A nanobody against an NADPH-dependent FMN reductase

The target was an NADPH-dependent FMN reductase from Parachlamydiales, or possibly one domain of it. Its site combined strand residues, neighbouring loops and parts of helices.

The target sequence: MNSKPLIILGSSRKDGHTAKAIDTITGTSPLPFVDLSSLNMTYFDYDFENRADDFIPLMEKVVEHNPLILATPVYWYTMSAVMKTFLDRWSDLLTFRKDLGKKLKGKDLYLITSFGTSMPKGFEEPFIQTADYMGMHFRGCFYFYSGKDPDLMKENERRVKEFKALLKKNGVLSS

The starting nanobody: EVQLVESGGGLVQAGGSLRLSCVASGIINSNAPMAWYRQPPGNERDWVATIKGGSTDYADSVKGRFTVSRDNAKNTLYLQMNSLEPEDTATYYCWDNLRIIWGQGTLVTVSS

Residues are numbered sequentially along each chain, not by an antibody scheme. All structures and outcomes here were computed rather than measured, and may be mistaken.

In the starting model, the binder's CDR3 lay against the target's F33 to D35 strand and the helix carrying L58 and K61. CDR1 and CDR2 met target S38, while the framework reached target K14, D23 and the loop around T28. Each candidate was compared with the baseline, the best design up to that point.

The first candidate changed N to S at position 97, in CDR3, and predicted binding was sharply reduced. The asparagine had rested against target V34 and D35 and hydrogen-bonded to the D35 backbone. Serine gave no reliable pose, perhaps because it was too short to keep that bond.

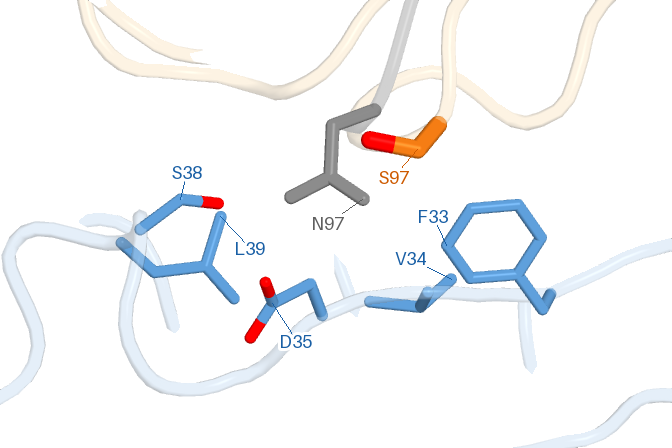
N to S at position 97 near target V34 and D35, with the old side chain gray, the new one orange and target residues blue. The close-ups each come from a single predicted structure, whose polar contacts are dashed; the text counts only contacts that most of the models share.

With I to L at position 100, also in CDR3, the design came out far behind in the prediction. Isoleucine had nestled against target L6 and K61, whereas the leucine variant could not be placed with confidence. These side chains have equal size but branch differently, so shape probably mattered.

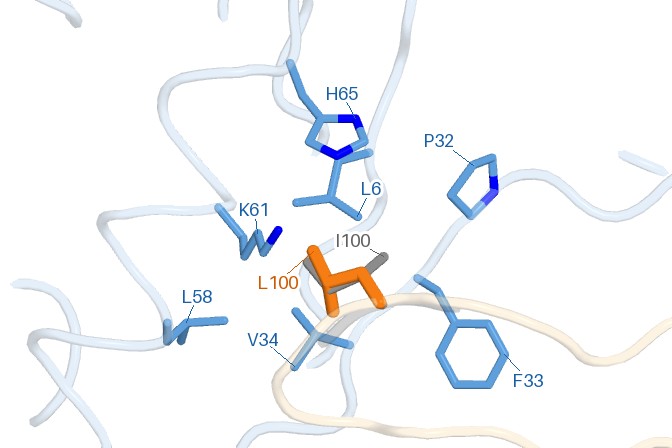
I to L at position 100, with target L6, L58 and K61.

Changing K to H at position 52, in CDR2, was predicted to be advantageous. Lysine had leaned on target S38 and hydrogen-bonded to its backbone. Histidine kept the bond and lay against target L39 and N40 instead, suggesting that a compact polar ring suited this loop better than a flexible chain. H52 joined the baseline.

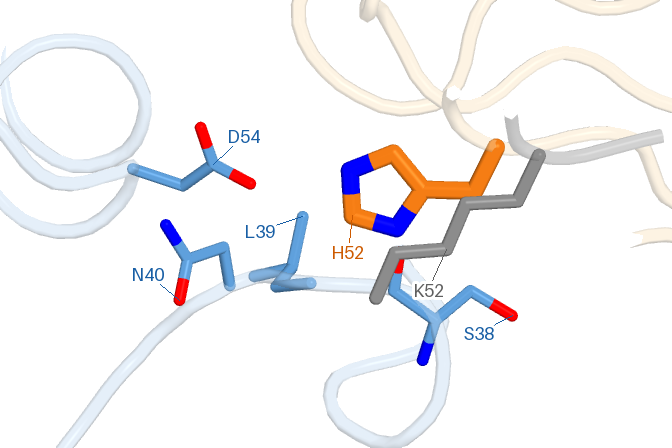
K to H at position 52, with target S38, L39 and N40.

Computed binding went down steeply with D to N at position 57, in CDR2. The aspartate had only grazed target K14, and asparagine yielded no dependable pose. Lost charge attraction was conceivable, but so faint a contact did not explain the drop.

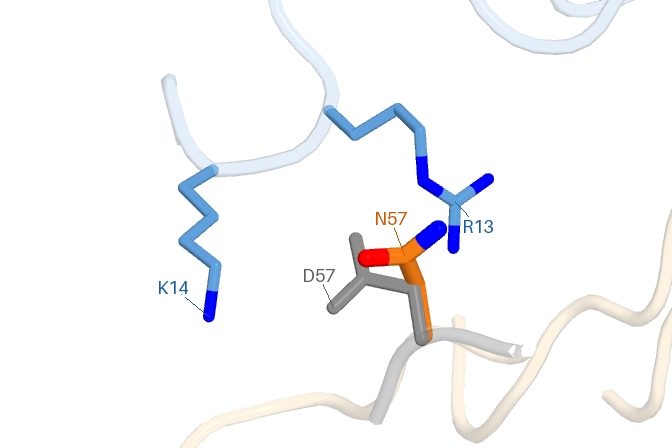
D to N at position 57, with target R13 and K14.

The substitution D to W at position 57 was predicted to be severely damaging. The light touch on target K14 gave way to an uncertain pose. The bulky ring may have been hard to accommodate, though no contact showed this.

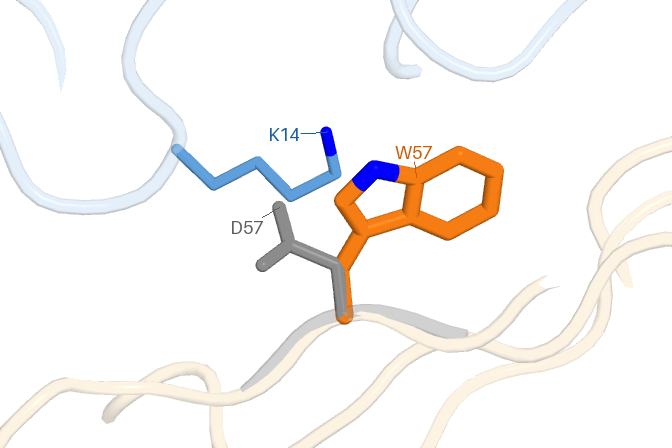
D to W at position 57, laid onto the earlier design's pose, with target K14.

Back in CDR3, N to V at position 97 was predicted to destabilize the complex greatly. Valine, whose side chain cannot hydrogen-bond, left target V34 and D35 and sat against S38. The binder seemed to shift: its W47, D60 and I100 gained contacts with target R13, K14 and L58, respectively, while its Q39 lost a hydrogen bond to the target T28 backbone and its E44 left target G27. The gains apparently did not compensate.

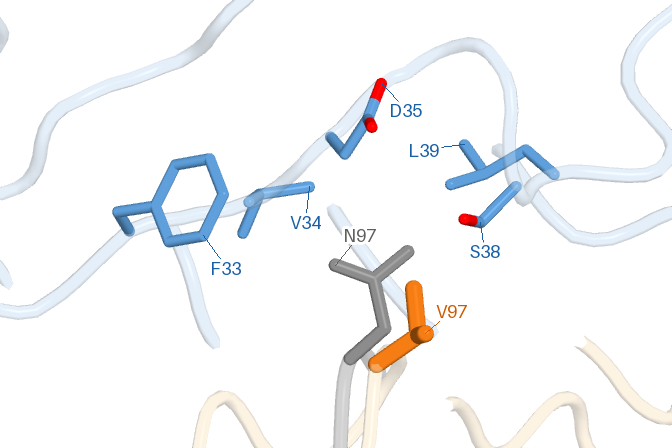
N to V at position 97, with target V34, D35 and S38.

Predicted binding was also much reduced by N to R at position 97. Arginine might have paired with target D35, but no convincing pose replaced the asparagine's packing and backbone bond. Together with serine and valine, this suggested a need for both the size and the hydrogen bonding of asparagine.

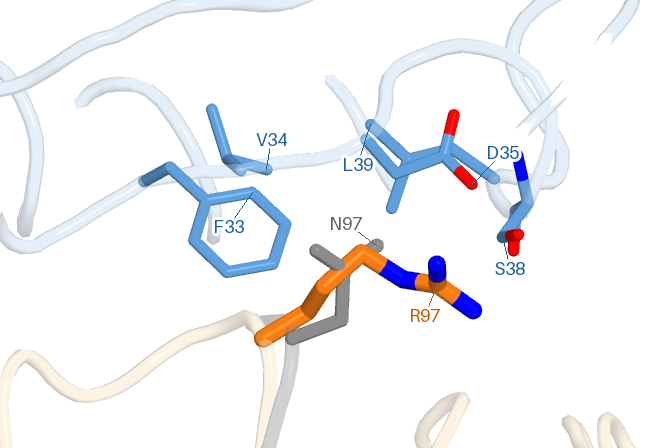
N to R at position 97, laid onto the earlier design's pose, with target V34 and D35.

The candidate with I to D at position 100 fell far behind in the prediction. Isoleucine's contacts with target L6 and K61 gave way to no trustworthy pose. Even with that lysine nearby, putting a charge into a largely nonpolar patch was probably costly.

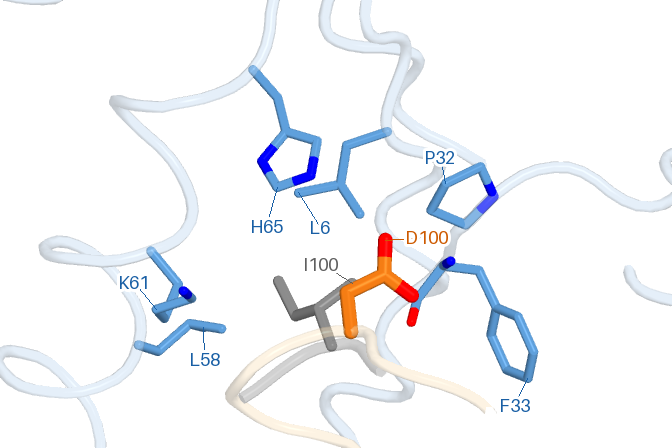
I to D at position 100, laid onto the earlier design's pose, with target L6, L58 and K61.

In CDR2, S to Q at position 55 left predicted binding essentially unchanged. Neither residue made lasting contact with the target, so the longer side chain presumably had nothing to engage. The baseline kept serine.

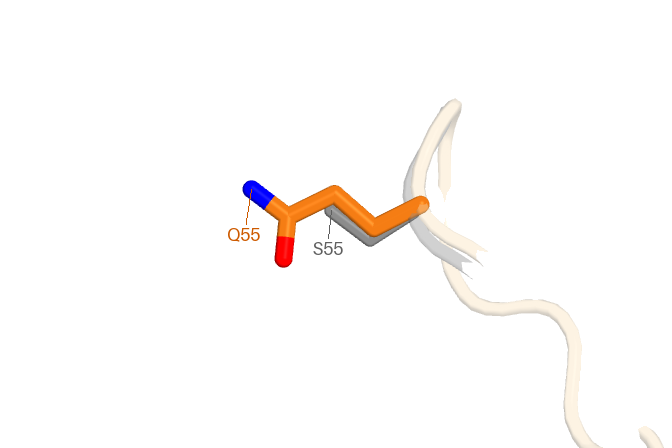
S to Q at position 55, with no target residue close enough to draw.

With I to V at position 100, computed binding went down, though less than with leucine or aspartate. Valine touched target V34 instead of L6 and K61. It shares isoleucine's branching next to the backbone but is a carbon shorter, so it may have kept a suitable shape while losing reach.

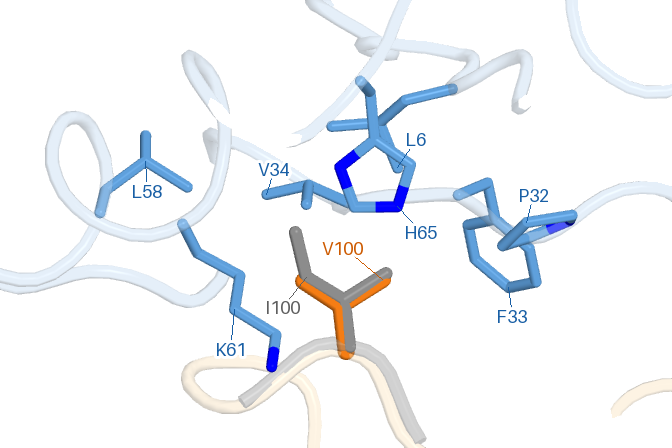
I to V at position 100, with target L6, V34 and K61.

In CDR1, P to A at position 33 was predicted to stabilize the complex. Both residues rested on target S38, and the differences appeared nearby. Binder H52 traded its bond to the target S38 backbone for one to N40, and its packing moved from N40 to S38. Binder N97 gained a bond to the S38 backbone, while binder T50 lost touch with target K14. Removing the rigid proline may have let the neighbouring loops settle differently. A33 was carried forward.

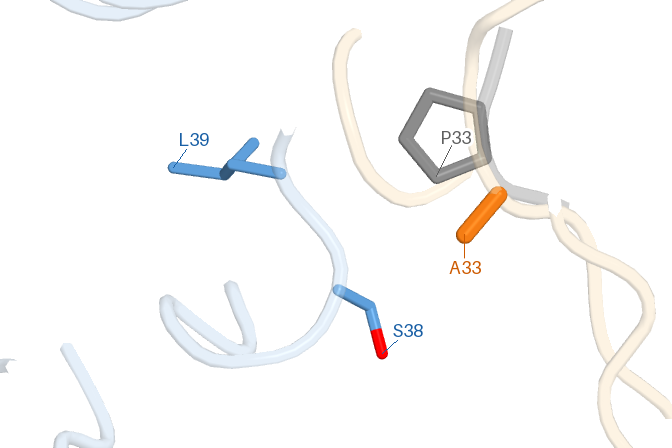
P to A at position 33, with target S38 and L39.

On this baseline, D to T at position 57 came out ahead in the prediction. The aspartate had by now formed a salt bridge with target K14. Threonine only brushed that lysine, but binder T50 regained its contact there. Negative charge was therefore apparently dispensable. The contacts did not explain why threonine differed so much from asparagine, which had been tried on an earlier baseline. T57 was kept.

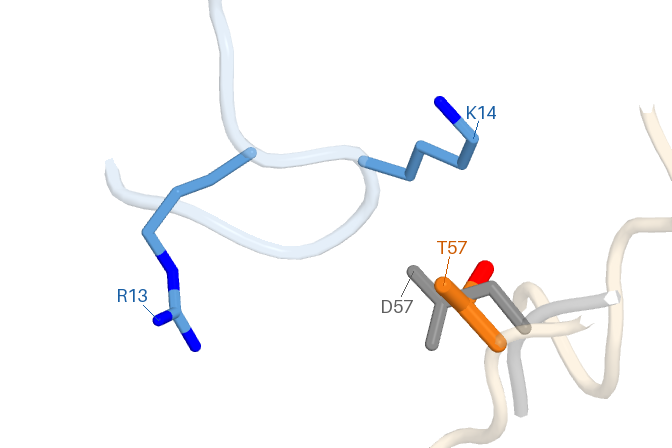
D to T at position 57, with target R13 and K14.

The substitution S to I at position 30, in CDR1, was predicted to be tolerated, with no clear gain. Neither side chain engaged the target consistently, so the extra nonpolar surface probably went unused. Serine stayed.

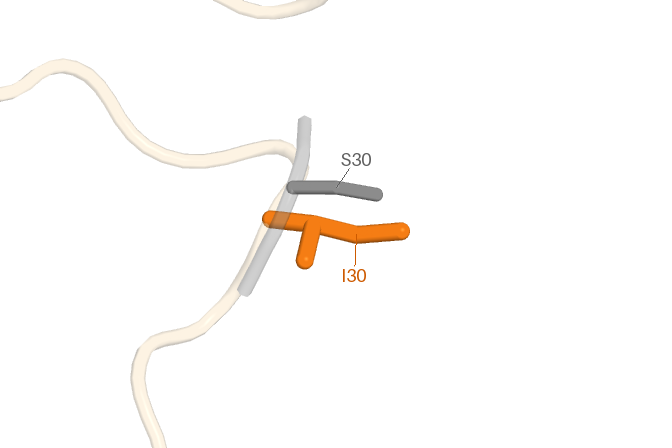
S to I at position 30, with no target residue close enough to draw.

Computed binding also held about level with A to S at position 32. This CDR1 position had no persistent target contact before or after, leaving the new hydroxyl without an evident partner there. The baseline retained alanine.

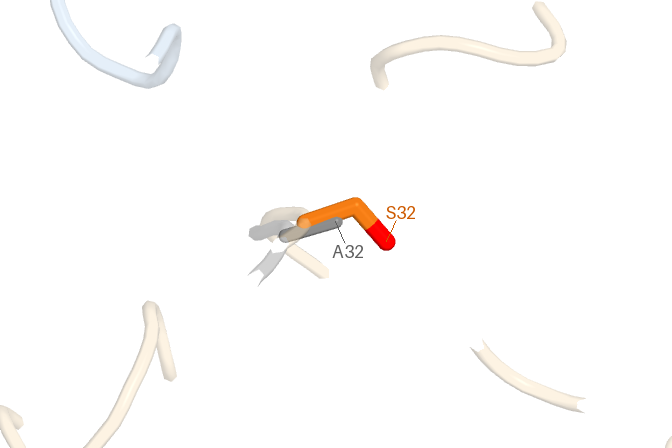
A to S at position 32, with no target residue close enough to draw.

With R to G at position 99, in CDR3, predicted binding was improved. Both residues made only glancing contact with target K61. However, binder W95 gained a hydrogen bond to the target F33 backbone and contact with V34, and binder I100 reached target P32. Meanwhile, binder Y37 left target F33 and binder L98 left target P57. Glycine may have let the loop fit the strand more closely, or relieved repulsion between the arginine and K61. G99 entered the baseline.

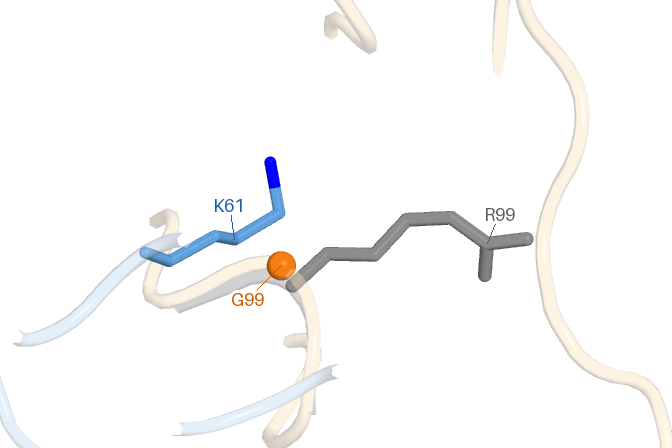
R to G at position 99, with target K61.

That design was the best overall, far ahead of the start in the prediction. It carried P to A at position 33, K to H at 52, D to T at 57 and R to G at 99.

Its sequence: EVQLVESGGGLVQAGGSLRLSCVASGIINSNAAMAWYRQPPGNERDWVATIHGGSTTYADSVKGRFTVSRDNAKNTLYLQMNSLEPEDTATYYCWDNLGIIWGQGTLVTVSS

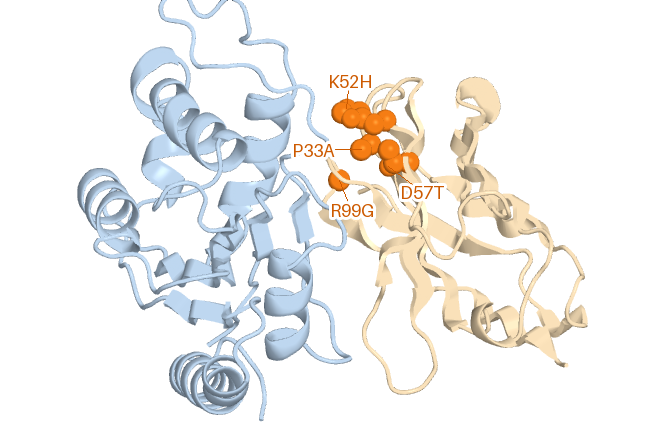
The final complex, with the target pale blue, the binder pale orange and side chains that differ from the start as orange spheres.

For this target, the predictions favored a CDR3 fitted closely to the strand. Binder position 97 called for asparagine, bonded to the backbone of target D35 and S38. Position 100 called for isoleucine, lying among target L6, P32, V34, L58, K61 and H65. Binder W95 and W102 added aromatic packing on target F33 and bonds to the target backbone, L98 met the helix, and Q39 bonded to target T28, although these positions were never varied.

Around that core, the predictions favored histidine at binder position 52 against the target's S38 to N40 loop, and small residues at 33, 57 and 99: alanine, threonine and glycine, respectively. The substitutions at 30, 32 and 55 made little difference. The choices to avoid were serine, valine or arginine at 97, asparagine or tryptophan at 57, and aspartate or even the closely related leucine and valine at 100.